Client: The target is a bacterial HIT domain-containing protein, with this sequence: MCYDKNNTFAKILRGDIPSNTIYEDYYTLAFKDIDPCTPFHVLIVPKGDYVSLSDFSQKASDSEILGFVRAIGNIIYQFNLAEKGYRIVANSGSDANQEVLHFHLHMLAGRKLGSMCK

The starting design is a 92-residue minibinder: GGGPPMSLEELKEEYEKYKDADPGAHEYFLMTVEFYQQLIKNLKKDIANEEDAEKLEFLKGELKEAKEEFEQAQKDAQATLEKIKAKVAAAQ

In silico complex, binder last:
């Protein structure tokens, strides 16, 4: 699957459309989901052009991978999410309802999250 | 205090004064208050537009729960604000 540079997250990353950014560093951008399903609902994206987690894992440099994982940890610390807990979700493909083909994680917190499935 | 909980606007104003002391944690609590305030607004709109009695009863129950969660979120945000204020005062 080919990366489309006109996807919504690509536009956010280059500044063509605004986002409600809560974290940014050299490797990573995180911003609030516009339609949150939990009190804390943030999207975390690498800045490189990767369509999915598997694409990211295969093509990203070691520094991009390390930087992305460190950024996730920095967000957990900055927002004090470890105490009550959080859920990280990566959706890939149609069965998981991936609508934007730029690799992203959902980070969900701020209430009881319920069962993984059902 | 036995007064009403601080509004989202009052919380934002107070937290702004202390943003350098704990920038990420205060935003988390503000996001929680904001989420439930919007949920209450949406539920009230849904109730106003619903004619089915059984669905109305369900929505009113959801609204009651959302109001309880909103009040708890306000209390949590206010309690955290007081901890930040105390920490800043102790550092002076």
């Amino acid at each position: 699957m080919c990366y489309d540079k006109n996807n919504t997250f690509a536009k956010i990353l280059r500044g063509d459309i605004p986002s409600n950014t809560i974290y940014e560093d050299y490797y990573t951008l995180a911003f609030k989901d516009i339609d949150p399903c939990t009190p804390f609902h943030v999207l975390i994206v690498p800045k490189g052009d990767y369509v999915s987690l598997s694409d990211f894992s295969q093509k990203a440099s070691d520094s991009e991978i390390l930087g992305f994982v460190r950024a996730i940890g920095n967000i957990i610390y900055q927002f004090n999410l470890a105490e009550k807990g959080y859920r990280i979700v990566a959706n890939s493909g149609s069965d998981a309802n991936q609508e934007v083909l730029h690799f992203h994680l959902h980070m969900l917190a701020g209430r009881k999250l319920g069962s993984m499935c059902k | 205090g036995g007064g009403p909980p601080m509004s989202l606007e009052e919380l934002k104003e107070e937290y702004e004064k202390y943003k350098d002391a704990d920038p990420g944690a205060h935003e988390y609590f503000l996001m929680t208050v904001e989420f439930y305030q919007q949920l209450i607004k949406n539920l009230k709109k849904d109730i106003a537009n619903e004619e089915d009695a059984e669905k109305l009863e369900f929505l009113k129950g959801e609204l009651k729960e959302a109001k309880e969660e909103f009040e708890q979120a306000q209390k949590d945000a206010q309690a955290t604000l007081e901890k930040i204020k105390a920490k800043v005062a102790a550092a002076q």

Where does it sit?

Consultant: Its second helix lies across the target's P36 to P39 loop and neighboring residues, including K32, F40, F79 and L81. Every structure and outcome we discuss is a computational prediction, not an assay result.

Client: The first round edits the binder with K12E+H26E+L30E. Is predicted binding up, down, or flat?

Consultant: Up by a large margin, so this becomes the incumbent, the design that further edits build on. Position 12 in helix 1 and positions 26 and 30 in helix 2 make no lasting target contact, before or after. Elsewhere, binder E27 gains contact with target I22, binder F35 meets target R111, and binder E69 forms a salt bridge with that arginine. Binder Y28 loses target G110. The benefit appears indirect, and no single edit can be credited.

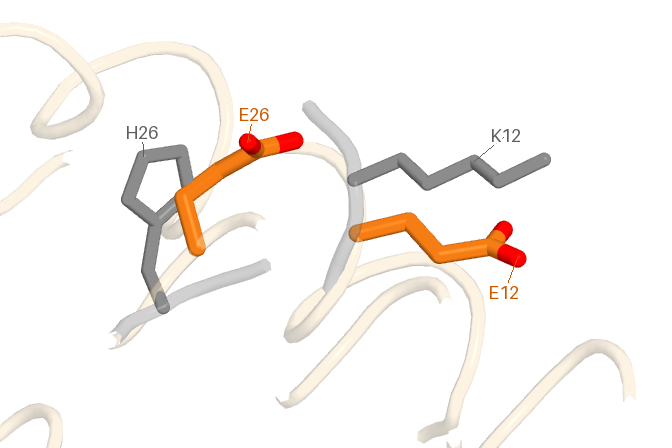
K12E and H26E, with the old binder laid onto the new pose, old side chains in gray and new in orange; target residues, blue in close-ups, are too distant to appear. Only one of the repeated predictions is pictured each time, with dashes for its possible hydrogen bonds; the discussion ignores those that don't recur across predictions.

Client: What is the expected affinity change for A25Y?

Consultant: A large decrease. In the incumbent, A25 in helix 2 has no stable target contact, and with tyrosine there the binder cannot be placed reliably. The ring may be too bulky, but the contacts don't explain the loss.

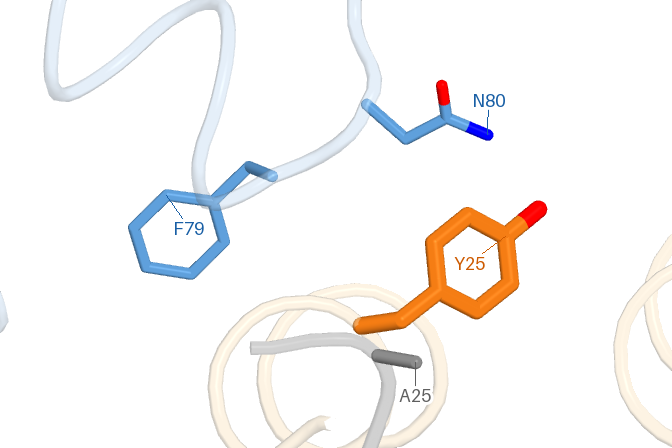
A25Y, with target F79 and N80.

Client: What happens to predicted affinity with G24L+M31V+D76W?

Consultant: It falls sharply. Binder G24 grazes target Q78 and F79, binder M31 rests against target K32 and F40, and D76 in binder helix 3 forms a salt bridge with target K84. The variant has no dependable binding arrangement. Valine's shorter reach or the missing charge could matter, though the effects can't be separated.

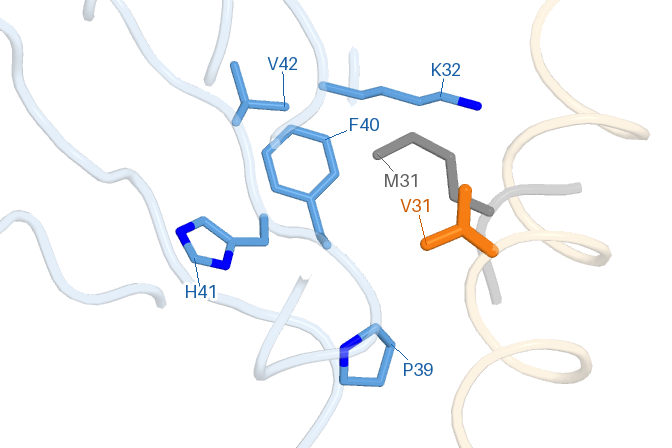
M31V, with target K32, P39, F40, H41 and V42.

Client: Up, down, or flat: modelled binding after F35Q+E69D+D76G?

Consultant: Far down. Binder F35 normally covers the target's P36 to P39 loop and touches its R111, while binder E69 and D76 pair with target R111 and K84. These edits remove the ring, shorten one acid and delete the other. No convincing complex emerges, and any of them could be responsible.

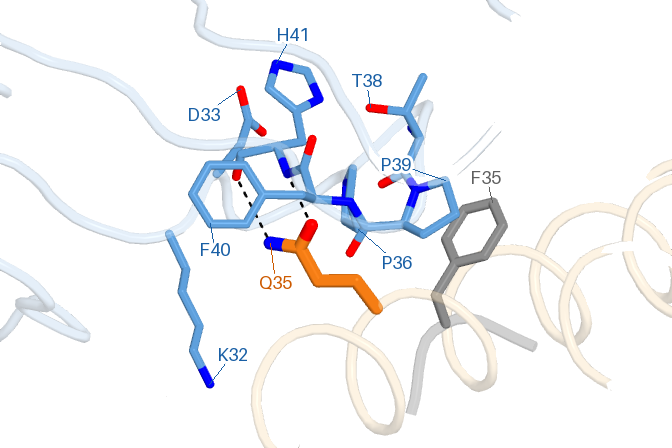
F35Q, with target residues including K32, P36, T38, P39 and F40.

Client: What affinity change is expected for E69F?

Consultant: A decrease. The salt bridge from binder helix 3 to target R111 gives way to a glancing contact, and binder F35 loses that arginine too. The glutamate may both attract R111 and hold it where F35 can reach it.

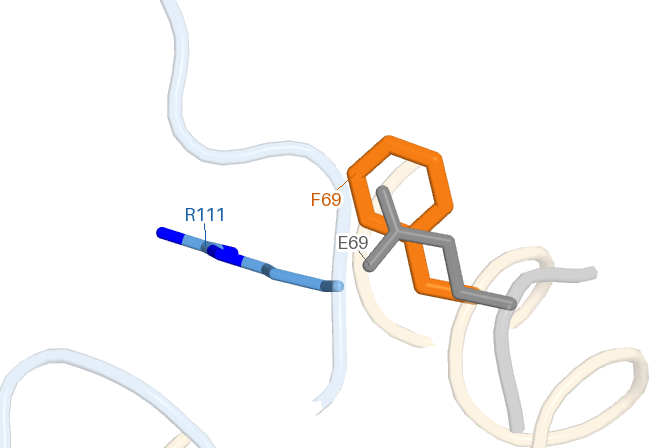
E69F, with target R111.

Client: What happens to affinity when Y36T is introduced?

Consultant: It is predicted to fall steeply. Y36 in binder helix 2 leans on target P39, and the threonine variant has no trustworthy placement. Aromatic rings stack well against proline, and a short, branched side chain probably cannot supply that surface.

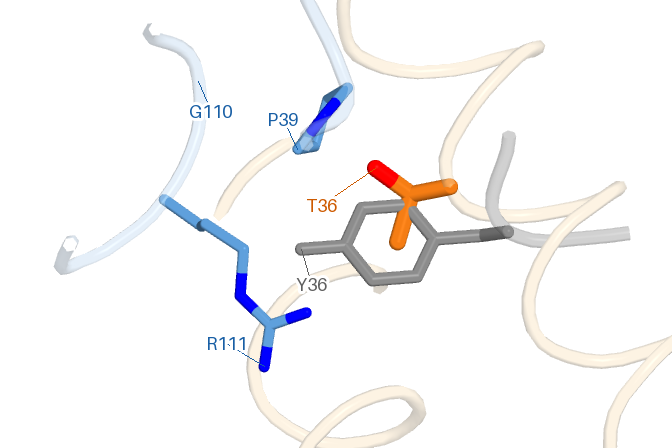
Y36T, with target P39, G110 and R111.

Client: Is computed binding up, down, or flat after E69V?

Consultant: Down, by a lot. The charge that pairs with target R111 is gone, and the binder's position becomes uncertain. Valine is also smaller than phenylalanine, which may be why it fares worse here.

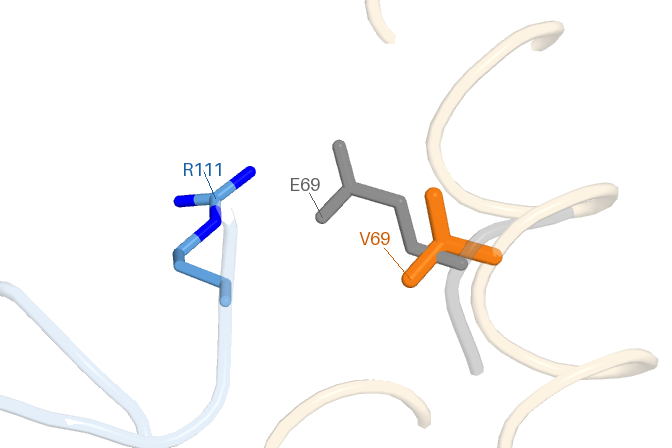
E69V laid onto the incumbent's pose, with target R111.

Client: What is the expected affinity change for F35R?

Consultant: A large decrease. Phenylalanine offers a flat, nonpolar face to target P36, C37, T38 and P39, whereas arginine yields no reliable complex. A positive charge likely suits neither that loop nor the adjacent target R111.

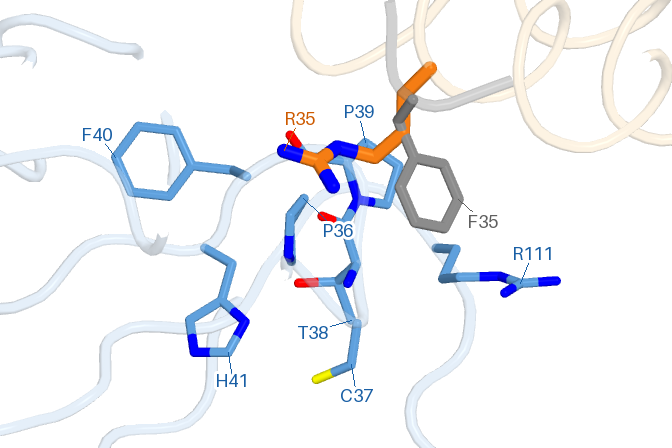
F35R laid onto the incumbent's pose, with target P36 through H41 and R111.

Client: What does D76Y do to predicted affinity?

Consultant: It lowers it greatly. The tyrosine lies against target K84 and donates or accepts a hydrogen bond with target E83, but the salt bridge to K84 is lost. The new contacts apparently don't make up for the charge pair.

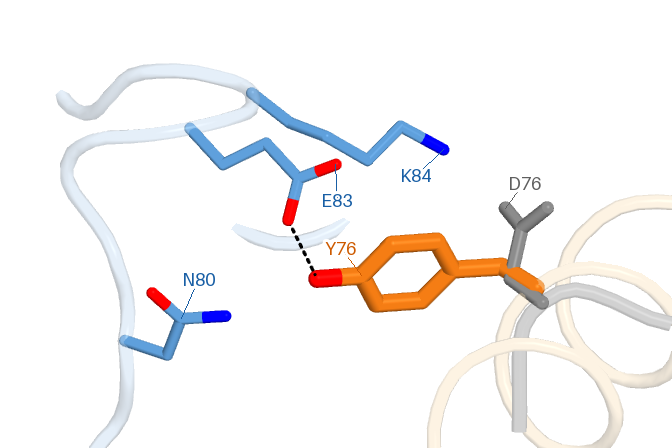
D76Y, with target N80, E83 and K84.

Client: Up, down, or flat for F35W+Y36Q+L39W?

Consultant: Predicted binding is far down. Binder W35 keeps the phenylalanine's partners and adds a hydrogen bond to the backbone of target P36. However, binder Q36 only brushes target P39, binder position 39 loses its faint touch on target R111, and the binder shifts. An added hydrogen bond doesn't ensure a better interface, although this round can't judge W35 alone.

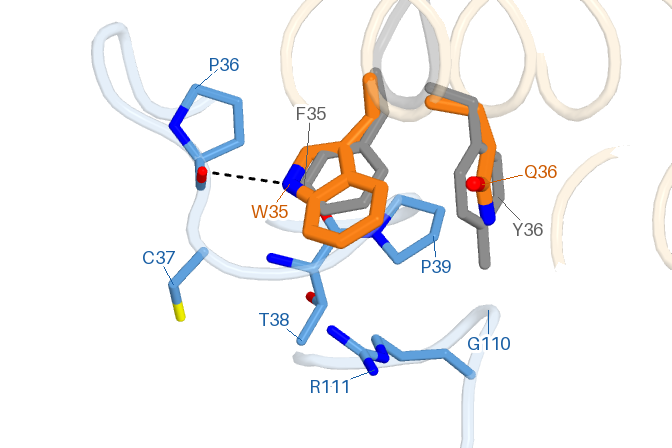
F35W and Y36Q, with target P36 through P39, G110 and R111.

Client: What change in affinity should I expect from E27L?

Consultant: A predicted increase, and this variant becomes the incumbent. In binder helix 2, leucine lies against target I22 and F79, just as the glutamate does in the previous incumbent. Both partners are hydrophobic, so the gain plausibly comes from matching them with a nonpolar side chain and avoiding the cost of partly burying a charge.

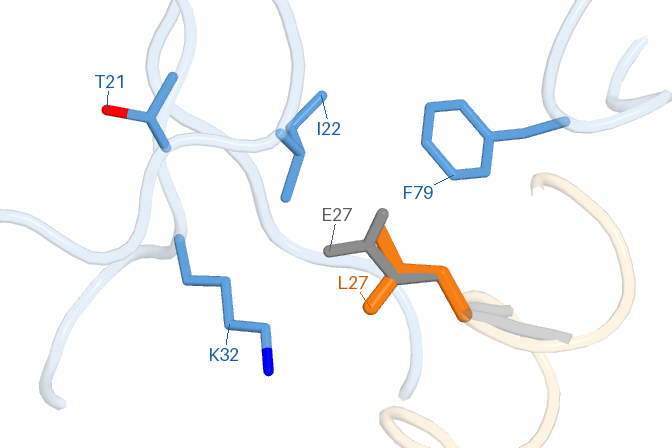
E27L, with target T21, I22, K32 and F79.

Client: With L27 carried forward, what happens to modelled affinity on adding E69W?

Consultant: It falls. Tryptophan settles against target R111 but cannot form the salt bridge, and binder F35 again loses its contact with that arginine. An aromatic face can interact favorably with arginine, yet here it seems only a partial substitute for an acid.

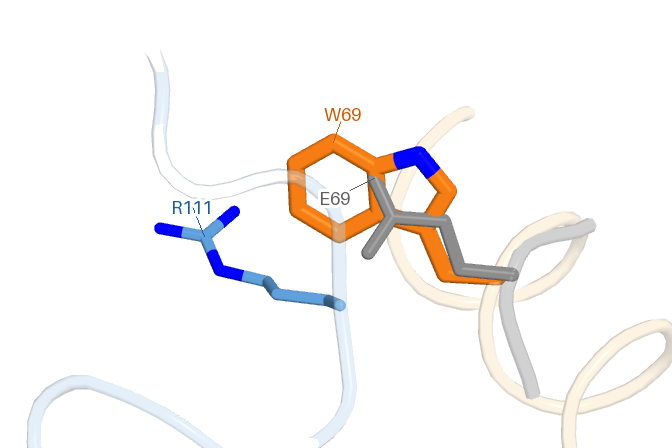
E69W, with target R111.

Client: Is predicted binding up, down, or flat after Y28R?

Consultant: Down. Y28 in binder helix 2 nestles against target F40 and L81. Arginine keeps the L81 contact and hydrogen-bonds to the target backbone at F79 and N80, but gives up F40. That suggests aromatic packing is worth more here than the new polar bonds.

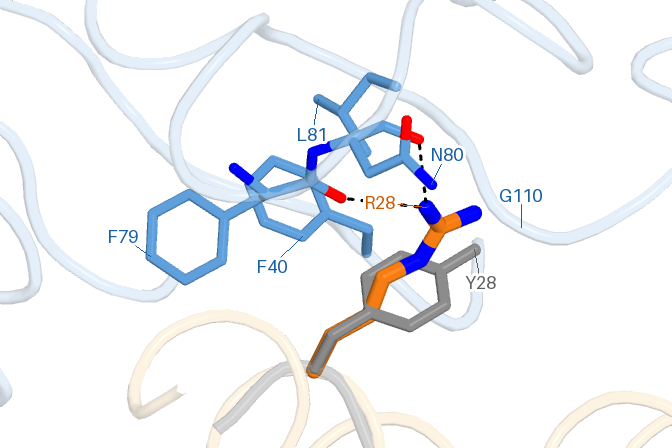
Y28R, with target F40, F79, N80, L81 and G110.

Client: What is the expected affinity change for F35R, now that the incumbent has L27?

Consultant: A large decrease again. Without the ring against the target loop and R111, no credible binding arrangement appears. The better match at binder position 27 evidently cannot compensate.

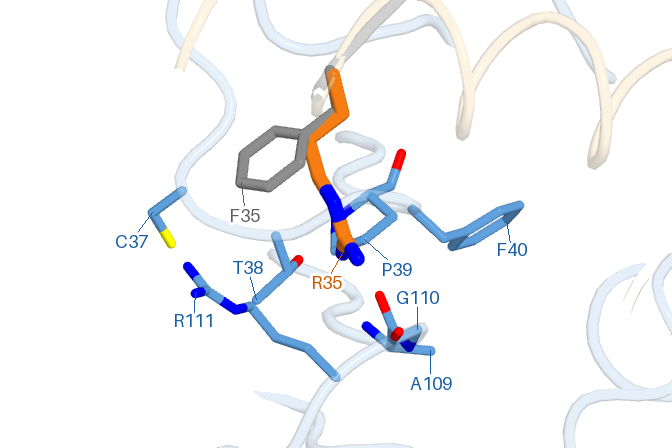
F35R laid onto the incumbent's pose, with target C37 through F40 and A109 through R111.

Client: What happens to computed affinity with M31Y+F35W+D76G?

Consultant: It falls a long way. Two binder side chains grow, one facing target K32 and F40 and the other facing the target loop, while the acid that pairs with target K84 disappears. The complex is too uncertain to interpret. Crowding, lost charge or glycine loosening helix 3 could each contribute.

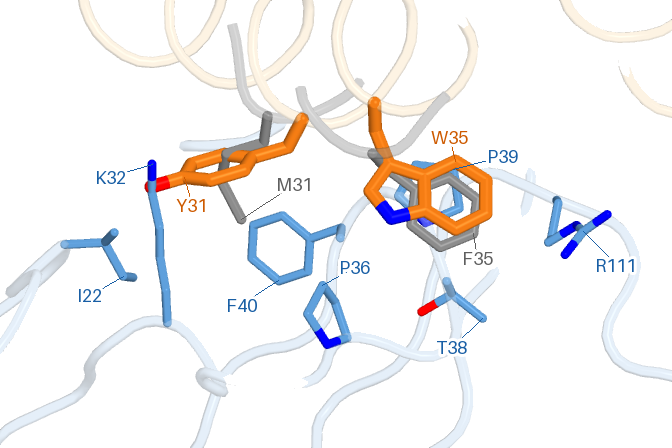
F35W and M31Y laid onto the incumbent's pose, with target residues including K32, P36, P39, F40 and R111.

Client: Up, down, or flat: predicted binding after E69S?

Consultant: Down heavily. The salt bridge to target R111 vanishes, and serine finds no consistent partner. Like valine, it probably lacks both the charge and the reach for this position.

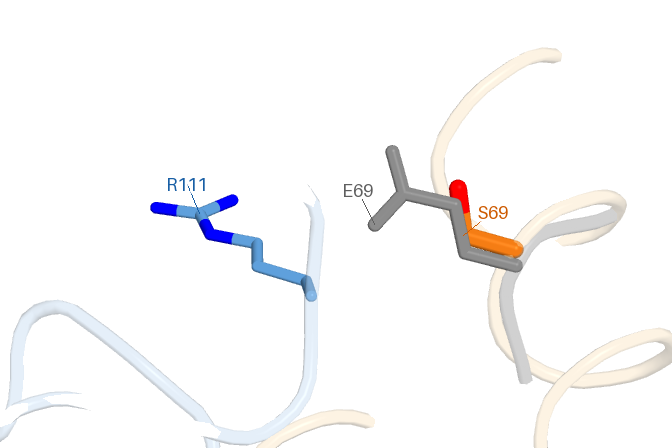
E69S, with target R111.

Client: What affinity change is expected for L27I+Y36M+D76N?

Consultant: A large decrease. Binder I27 keeps target F79 but loses target I22, while binder M36 and N76 no longer hold target P39 and K84. The binder moves, and its T32 also comes away from target P39. With losses spread across the interface, no one edit can be blamed.

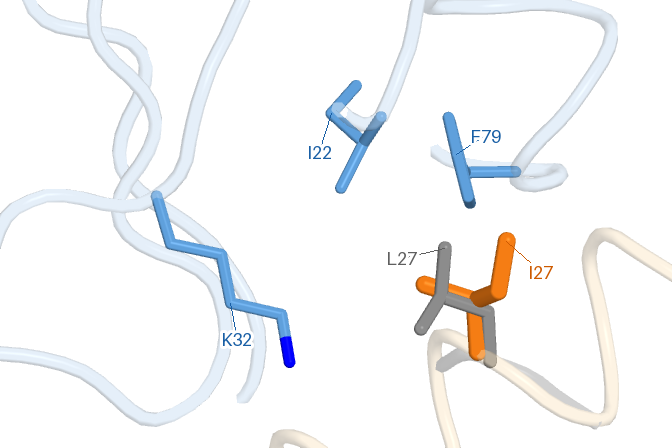
L27I, with target I22, K32 and F79.

Client: Which design is best overall?

Consultant: The one carrying K12E+H26E+E27L+L30E, predicted to bind far better than the start, with a confidently modelled interface. Its sequence is: GGGPPMSLEELEEEYEKYKDADPGAELYFEMTVEFYQQLIKNLKKDIANEEDAEKLEFLKGELKEAKEEFEQAQKDAQATLEKIKAKVAAAQ

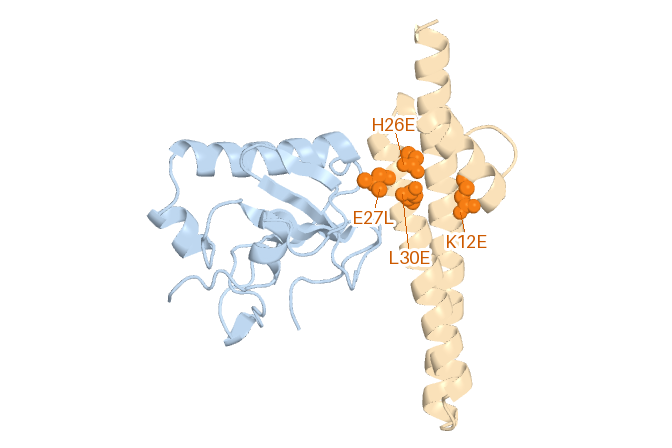
The whole final complex, with the target in pale blue, the binder in pale orange and side chains that differ from the start as orange spheres.

Client: So what does this target want from a binder?

Consultant: The predictions favor a largely nonpolar face on binder helix 2. That means leucine at 27 for target I22 and F79, tyrosine at 28 for target F40 and L81, phenylalanine at 35 across the target's P36 to P39 loop, and tyrosine at 36 against target P39. Binder M31, against target K32 and F40, and binder T32, against target P39, complete that face, though neither is tested alone.

Around it, they favor acids facing the target's positive charges: binder E69 for target R111 and binder D76 for target K84. Binder E34 also pairs with target K32 in the final model. The glutamates at binder positions 12, 26 and 30 are favored as a group, despite having no steady partners on the target.

The predictions argue against arginine at binder positions 28 or 35, shrinking 36 to threonine, putting a bulky tyrosine at 25, and trading the acid at 69 or 76 for a neutral side chain, even one that makes contacts of its own.